The target is the death on curing protein (Doc toxin) from Emcibacter sp. The site considered here is mostly helical, with a short stretch of strand near the N-terminus.

Target sequence: MRWNVNLTKNGKKTLSAQLSYIHEQNPNGARRVAMAVALNLQQLAAFPKIGKKGRVAGTRELVIPGTPFIAIYRIKGRRVDVLRVLHSRQKWPR

The binder is a nanobody (VHH), starting from: QVQLVQSGGGLVQAGGSLRLSCAASVRTFDLFIVGWYRQAPGKQRELVADIIFKDAPYYADSGKGRFTISRDNAKNTVYLQMNRLKPEDTAVYYCHALNLFNISESAWGQGTQVTVSS

This is the structural model for those sequences.
Amino acid sequence: MRWNVNLTKNGKKTLSAQLSYIHEQNPNGARRVAMAVALNLQQLAAFPKIGKKGRVAGTRELVIPGTPFIAIYRIKGRRVDVLRVLHSRQKWPR
Amino acid sequence: QVQLVQSGGGLVQAGGSLRLSCAASVRTFDLFIVGWYRQAPGKQRELVADIIFKDAPYYADSGKGRFTISRDNAKNTVYLQMNRLKPEDTAVYYCHALNLFNISESAWGQGTQVTVSS
């Protein structure tokens, strides 16, 4: 049983911003983070409820191991929508 | 679903050169991590080179200074130019594209054998 995992517009924007920032300073680090994000988001396709219930009702939060990032997502039927990928120090929700 | 079709490879004498190609079925590489890996018999698959954002390439130590990765966005194709090849470069080479925005669009190429004779 698999869920279809997609990033929303803001999910893509926040992930891209994080990776671009890291890549400018540490290209090897950006690669490690990108792979960690991809592998952990892939887990949501099989195990969508592994993230904790989120600060915003109806959302869940998945800590990305080995990184300071958290994926904010929601489950809608057979779809998982990743709403944001944020650094743990970033404010959420605003 | 993204498909990656590789070409190039083959047998070459030590000191020679080869160019590998990997054509993608999707139009945009800007949102992908695209790279080359290799696997020698009895070894784990290892990264050779990739391109992540801003077109700045990364090279593993095994090929740094000898290998060049490049891409042609108009052709949705990534290349690996391998110069001054050594017998230890003998492996099956795989291209990989990782779509960070839809993991189901990530793919490996079919692999191409590179054999470097002494």

Residues are numbered sequentially along each chain, without an antibody numbering scheme. Nothing here is measured experimentally; all structures and binding effects are computed.

I33L, in CDR1, is predicted to be neutral. It only moves the branch point of an aliphatic side chain, and the nanobody cannot be placed reliably on the target with either residue. The starting design remains the baseline, the best design so far and the parent of the next variant.

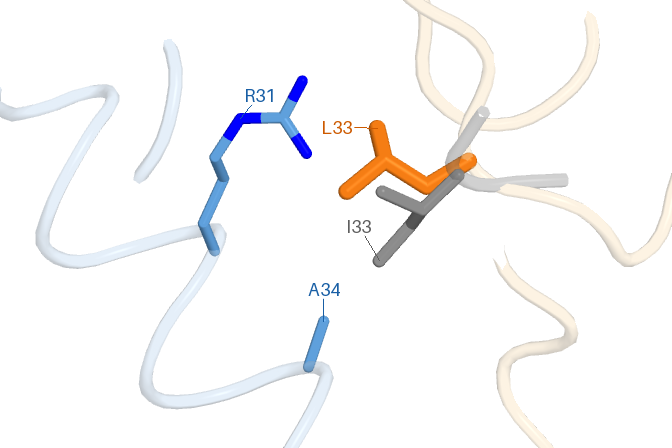
I33L near target Arg31 and Ala34, with the old side chain in gray, the new one in orange and target residues in blue. Only one of the repeated predictions is pictured each time, with dashes for its possible hydrogen bonds; some don't hold up in repeat predictions, and the text doesn't count them.

I52N, in CDR2, leaves predicted affinity about the same. A polar amide replaces a hydrophobic side chain, but the binding mode stays uncertain, so there are no contacts to compare.

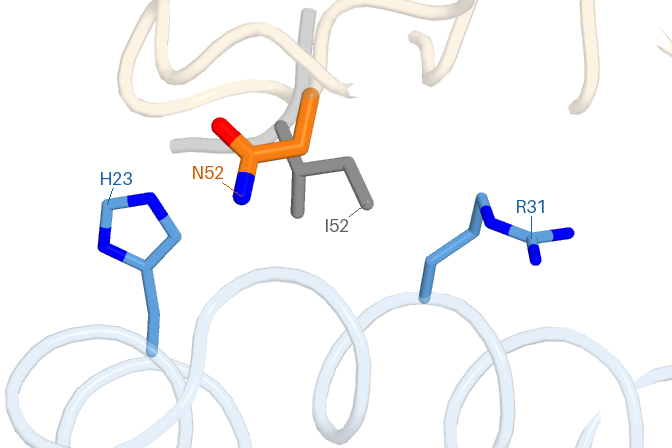
I52N with target His23 and Arg31.

Y58L, also in CDR2, performs on a par with the baseline in silico. Trading the phenol ring for a smaller aliphatic group still gives no dependable pose.

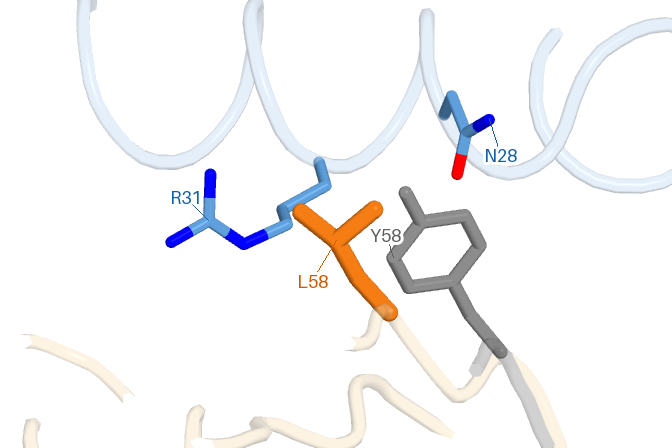
Y58L with target Asn28 and Arg31.

With I103E, in CDR3, the nanobody is about as likely to bind as before, by the model. The added negative charge does not resolve its placement, and the baseline is unchanged.

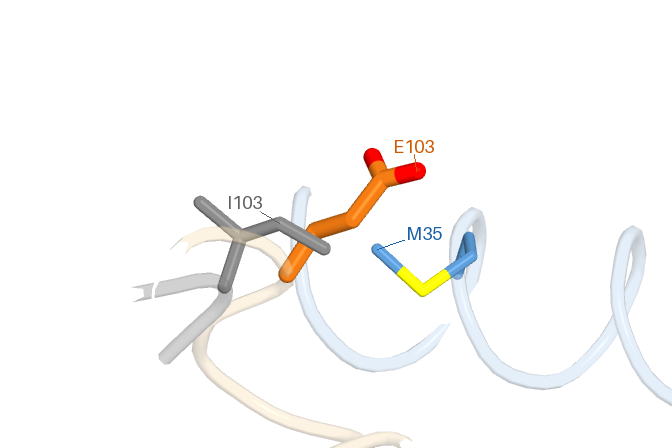
I103E near target Met35, with the old binder superimposed on the new pose.

F101I, in CDR3, increases predicted affinity. A defined pose emerges, with binder Ile101 resting against Val5 and Leu7 of the target's strand. A compact, branched side chain may fit these aliphatic residues better than a ring does, though Phe101 has no reliable pose for comparison. This variant becomes the baseline.

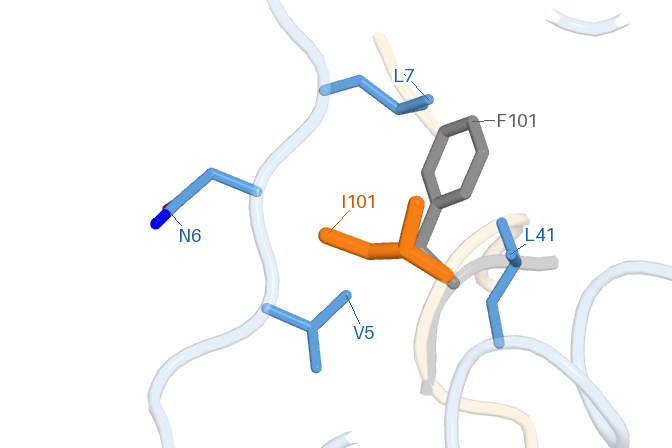
F101I with target Val5, Asn6, Leu7 and Leu41, the old binder overlaid on the new pose.

Y58Q outperforms the baseline by a wide margin in silico. The CDR2 tyrosine lies against target His23 and Pro27, whereas glutamine contacts Ser20 and His23 and forms a hydrogen bond to Ser20. Nearby, target His23 loses its hydrogen bond with binder Asp50 and its contact with binder Ile52, and meets framework Leu47 instead. Binder Ile103 also reaches target Ala38. The slimmer amide probably suits this polar part of the helix and lets the surrounding residues settle. Y58Q joins F101I in the baseline.

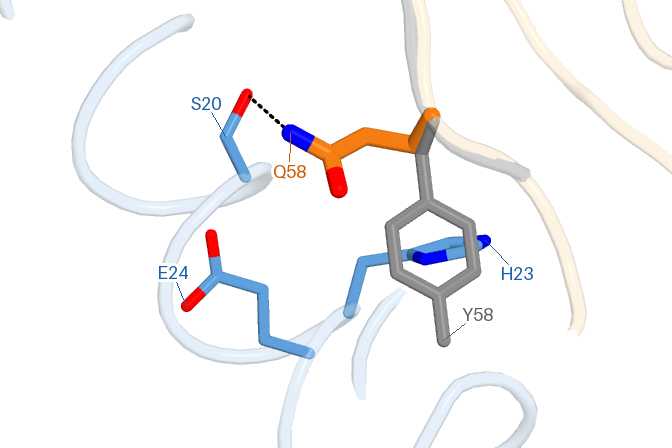
Y58Q with target Ser20, His23 and Glu24, the old binder overlaid on the new pose.

A56V, in CDR2, is predicted to be deleterious. Alanine just grazes target Ser16 and Ser20, and valine keeps no consistent contact despite being larger. There may be little room for a branched side chain at this point in the loop.

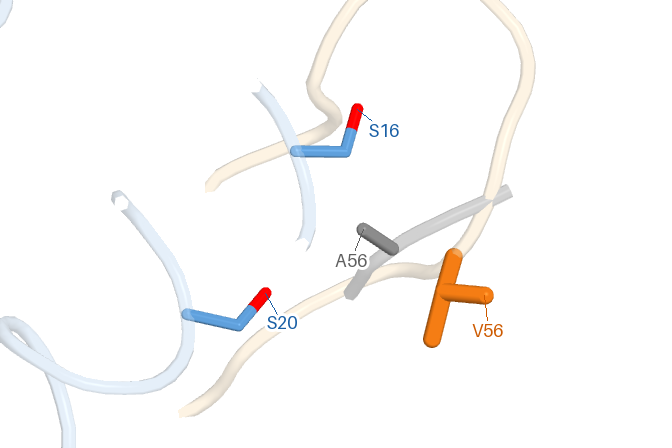
A56V with target Ser16 and Ser20.

Predicted affinity decreases with L98F, in CDR3. Leucine sits against target Ala34 and Met35, and phenylalanine extends this to Ala38. Hydrogen bonds appear from binder Gln58 to target His23 and from binder His96 to target Arg31, while binder Leu100 reaches target Leu7. However, binder Leu47, Ile52 and Phe53 lose target His23, Ser16 and Leu15, respectively. The ring seems to gain local contact at the expense of the fit along the other helix.

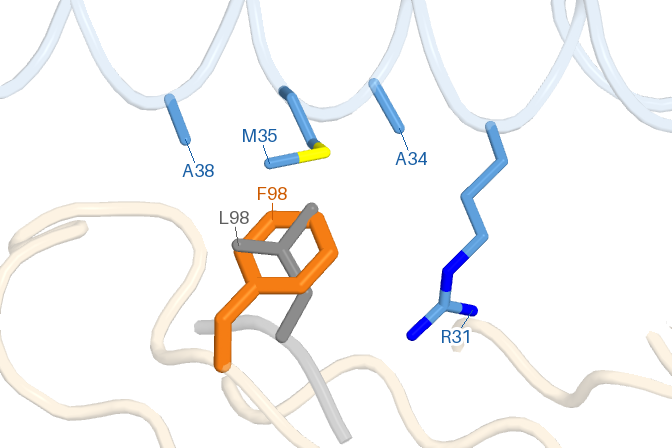
L98F with target Arg31, Ala34, Met35 and Ala38.

L98H makes the nanobody much less likely to bind, by the model. Histidine keeps target Met35 but loses Ala34, and binder Gln58 no longer rests on target His23. A new salt bridge between binder Asp50 and target Arg31 does not compensate. A polar ring is presumably a poor match for this nonpolar patch.

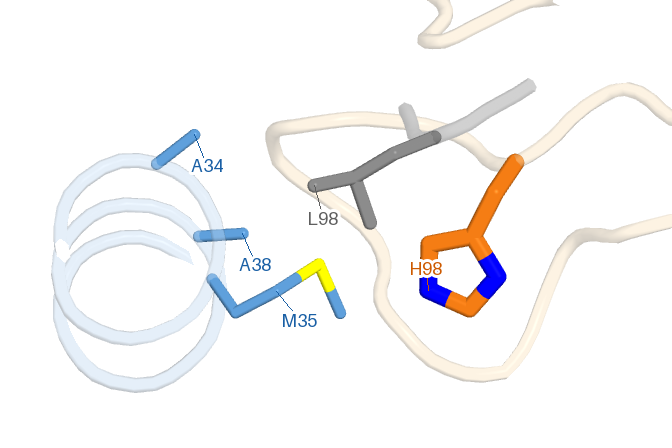
L98H with target Ala34, Met35 and Ala38.

F53I, in CDR2, strongly underperforms in silico. Phenylalanine spans target Leu7, Lys12, Leu15 and Ser16, while isoleucine meets Ser16 and Leu19 in a shifted pose. Binder Tyr37, Leu47 and Ile52 part from target Arg31, His23 and Ser16, respectively, although new contacts form, including the salt bridge from binder Asp50 to target Arg31. The shorter side chain apparently cannot cover the same surface as the ring.

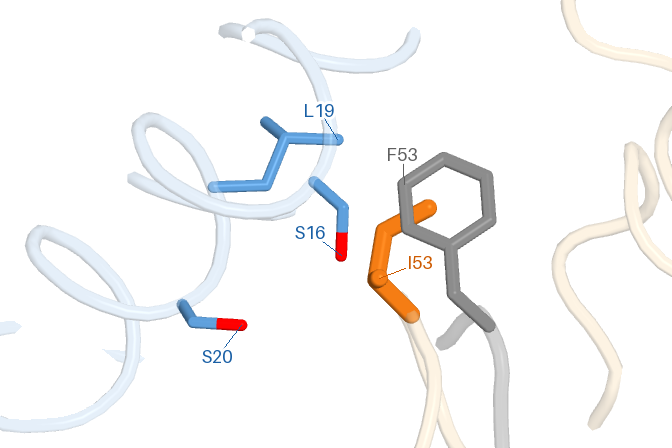
F53I with target Ser16, Leu19 and Ser20, the old binder superimposed on the new pose.

D55A, in CDR2, sharply decreases predicted affinity. Aspartate has no persistent target contact and alanine only brushes target His23, so local contacts do not explain the result. Elsewhere, binder Tyr37, Leu47 and Ile52 again separate from target Arg31, His23 and Ser16. The aspartate may act indirectly, perhaps by supporting the loop's shape.

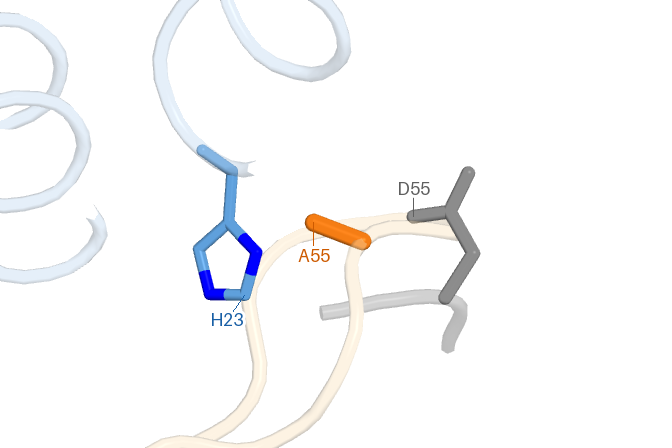
D55A near target His23, with the old binder overlaid on the new pose.

L100I, in CDR3, is predicted to be beneficial. Leucine contacts only target Ala34, whereas isoleucine nestles among Leu7, Leu15, Ala34, Val37 and Ala38. Binder Phe53 gives up its contact with target Ser16. As the two side chains are isomers, shape is the likely cause: branching nearer the backbone appears to suit the hydrophobic junction of the strand and helices. The substitution is carried into the baseline.

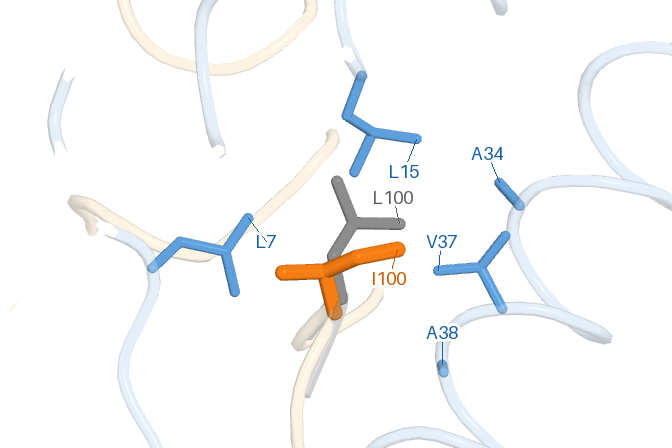
L100I with target Leu7, Leu15, Ala34, Val37 and Ala38.

Y59R, in CDR2, underperforms this baseline in silico. Both residues make only glancing contact with target His23, so the contacts offer no clear explanation.

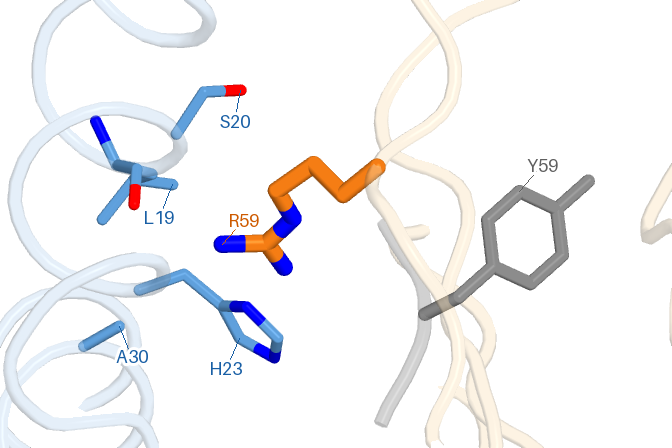
Y59R with target Leu19, Ser20, His23 and Ala30, the old binder overlaid on the new pose.

With F53M, predicted affinity decreases steeply. Methionine touches target Lys12 and Leu15 just as phenylalanine does, and framework Tyr37 gains a hydrogen bond to target Arg31. Yet binder Leu47, Ile52 and Leu98 lose target His23, Ser16 and Ala38, respectively. A flexible chain may reach the same partners without bracing the interface as a rigid ring can.

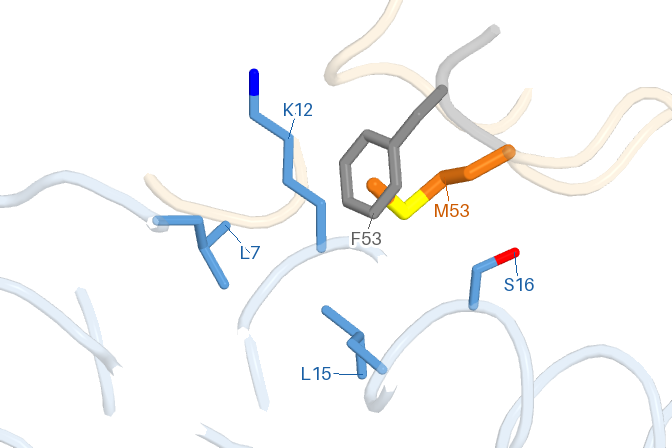
F53M with target Leu7, Lys12, Leu15 and Ser16.

L98R is predicted to be highly deleterious. Of leucine's target partners, Ala34, Met35 and Ala38, arginine retains only Met35, and the pose moves. Framework Tyr37 comes away from target Arg31, and framework Leu47 from target His23 and Pro27. Gains include the binder Asp50 salt bridge to target Arg31 and a backbone hydrogen bond from binder Pro57 to target His23. Together with L98F and L98H, this suggests that the patch prefers a medium-sized aliphatic residue.

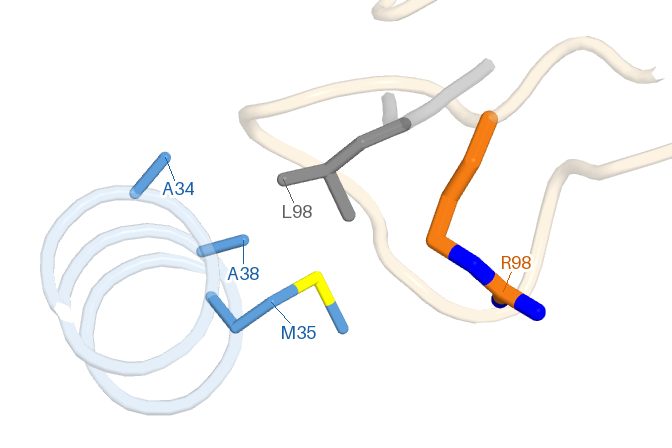
L98R with target Ala34, Met35 and Ala38.

By the model, the CDR3 variant H96K is far less likely to bind. Histidine lies against target Arg31, but lysine finds no lasting partner. Binder Tyr37 also loses that arginine, and binder Leu47 loses target His23 and Pro27. Repulsion between lysine and arginine is a plausible cause.

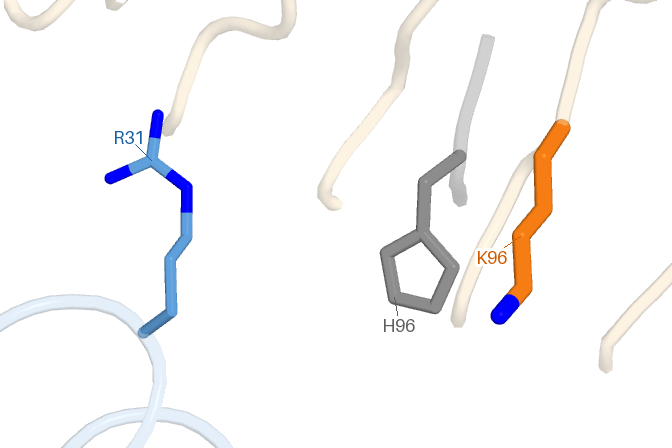
H96K with target Arg31.

F53P brings a large decrease in predicted affinity. Where phenylalanine rests on target Lys12 and Leu15, proline leaves the nanobody without a reliable placement. It removes the aromatic surface and constrains the CDR2 backbone, and either change could be responsible.

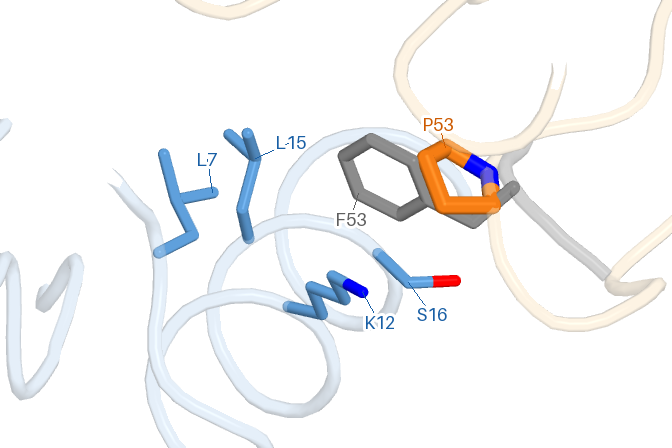
F53P with target Leu7, Lys12, Leu15 and Ser16, the variant superimposed on the earlier design's pose.

I100Y greatly underperforms in silico. Isoleucine fits among target Leu7, Leu15, Ala34, Val37 and Ala38, but with tyrosine the binding mode becomes uncertain. The phenol is probably too large for this junction, and its hydroxyl would be costly to bury there.

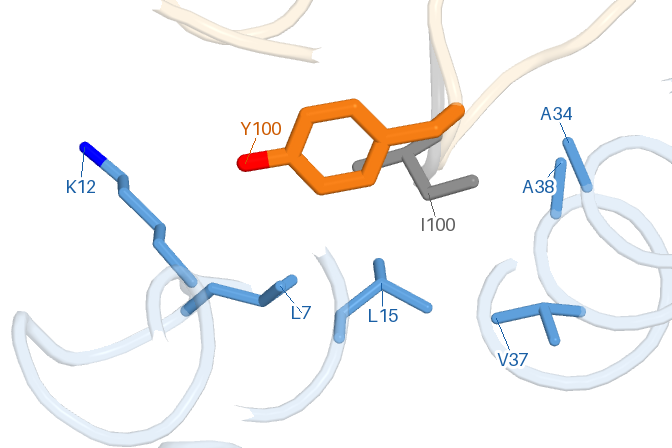
I100Y with target Leu7, Lys12, Leu15, Ala34, Val37 and Ala38.

The best design overall is Y58Q/L100I/F101I, which far outperforms the starting nanobody in silico and has a confidently predicted interface.

Final sequence: QVQLVQSGGGLVQAGGSLRLSCAASVRTFDLFIVGWYRQAPGKQRELVADIIFKDAPQYADSGKGRFTISRDNAKNTVYLQMNRLKPEDTAVYYCHALNIINISESAWGQGTQVTVSS

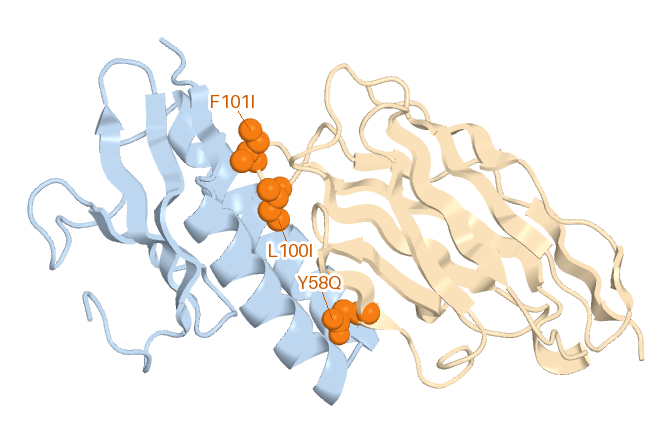
The final complex, with the target in pale blue, the binder in pale orange and the Y58Q/L100I/F101I side chains as orange spheres.

Against this target, the predictions favor branched aliphatic residues in CDR3. Binder Ile100 fills the junction around target Leu7, Leu15 and Val37, Ile101 covers target Val5, and Leu98 lies on target Ala34, Met35 and Ala38. Binder Ile103 continues over target Met35, Ala38 and Leu39, with a backbone hydrogen bond to Gln42. In CDR2, they favor aromatic Phe53 against target Lys12 and Leu15, and the amide of Gln58 hydrogen-bonded to target Ser20, while Ile52 covers target Ser16 and Leu19. Binder Tyr37, His96 and Trp108 gather their rings around target Arg31, and binder Leu47 rests on target His23 and Pro27.

The predictions argue against rings or positive charge at binder position 98, bulky aromatics at 100 and 101, lysine at 96 and loss of the ring at 53. They also favor keeping binder Asp55, Ala56 and Tyr59, despite their scant contact with the target. An added salt bridge or hydrogen bond is not enough to raise predicted affinity in the variants that loosen this packing.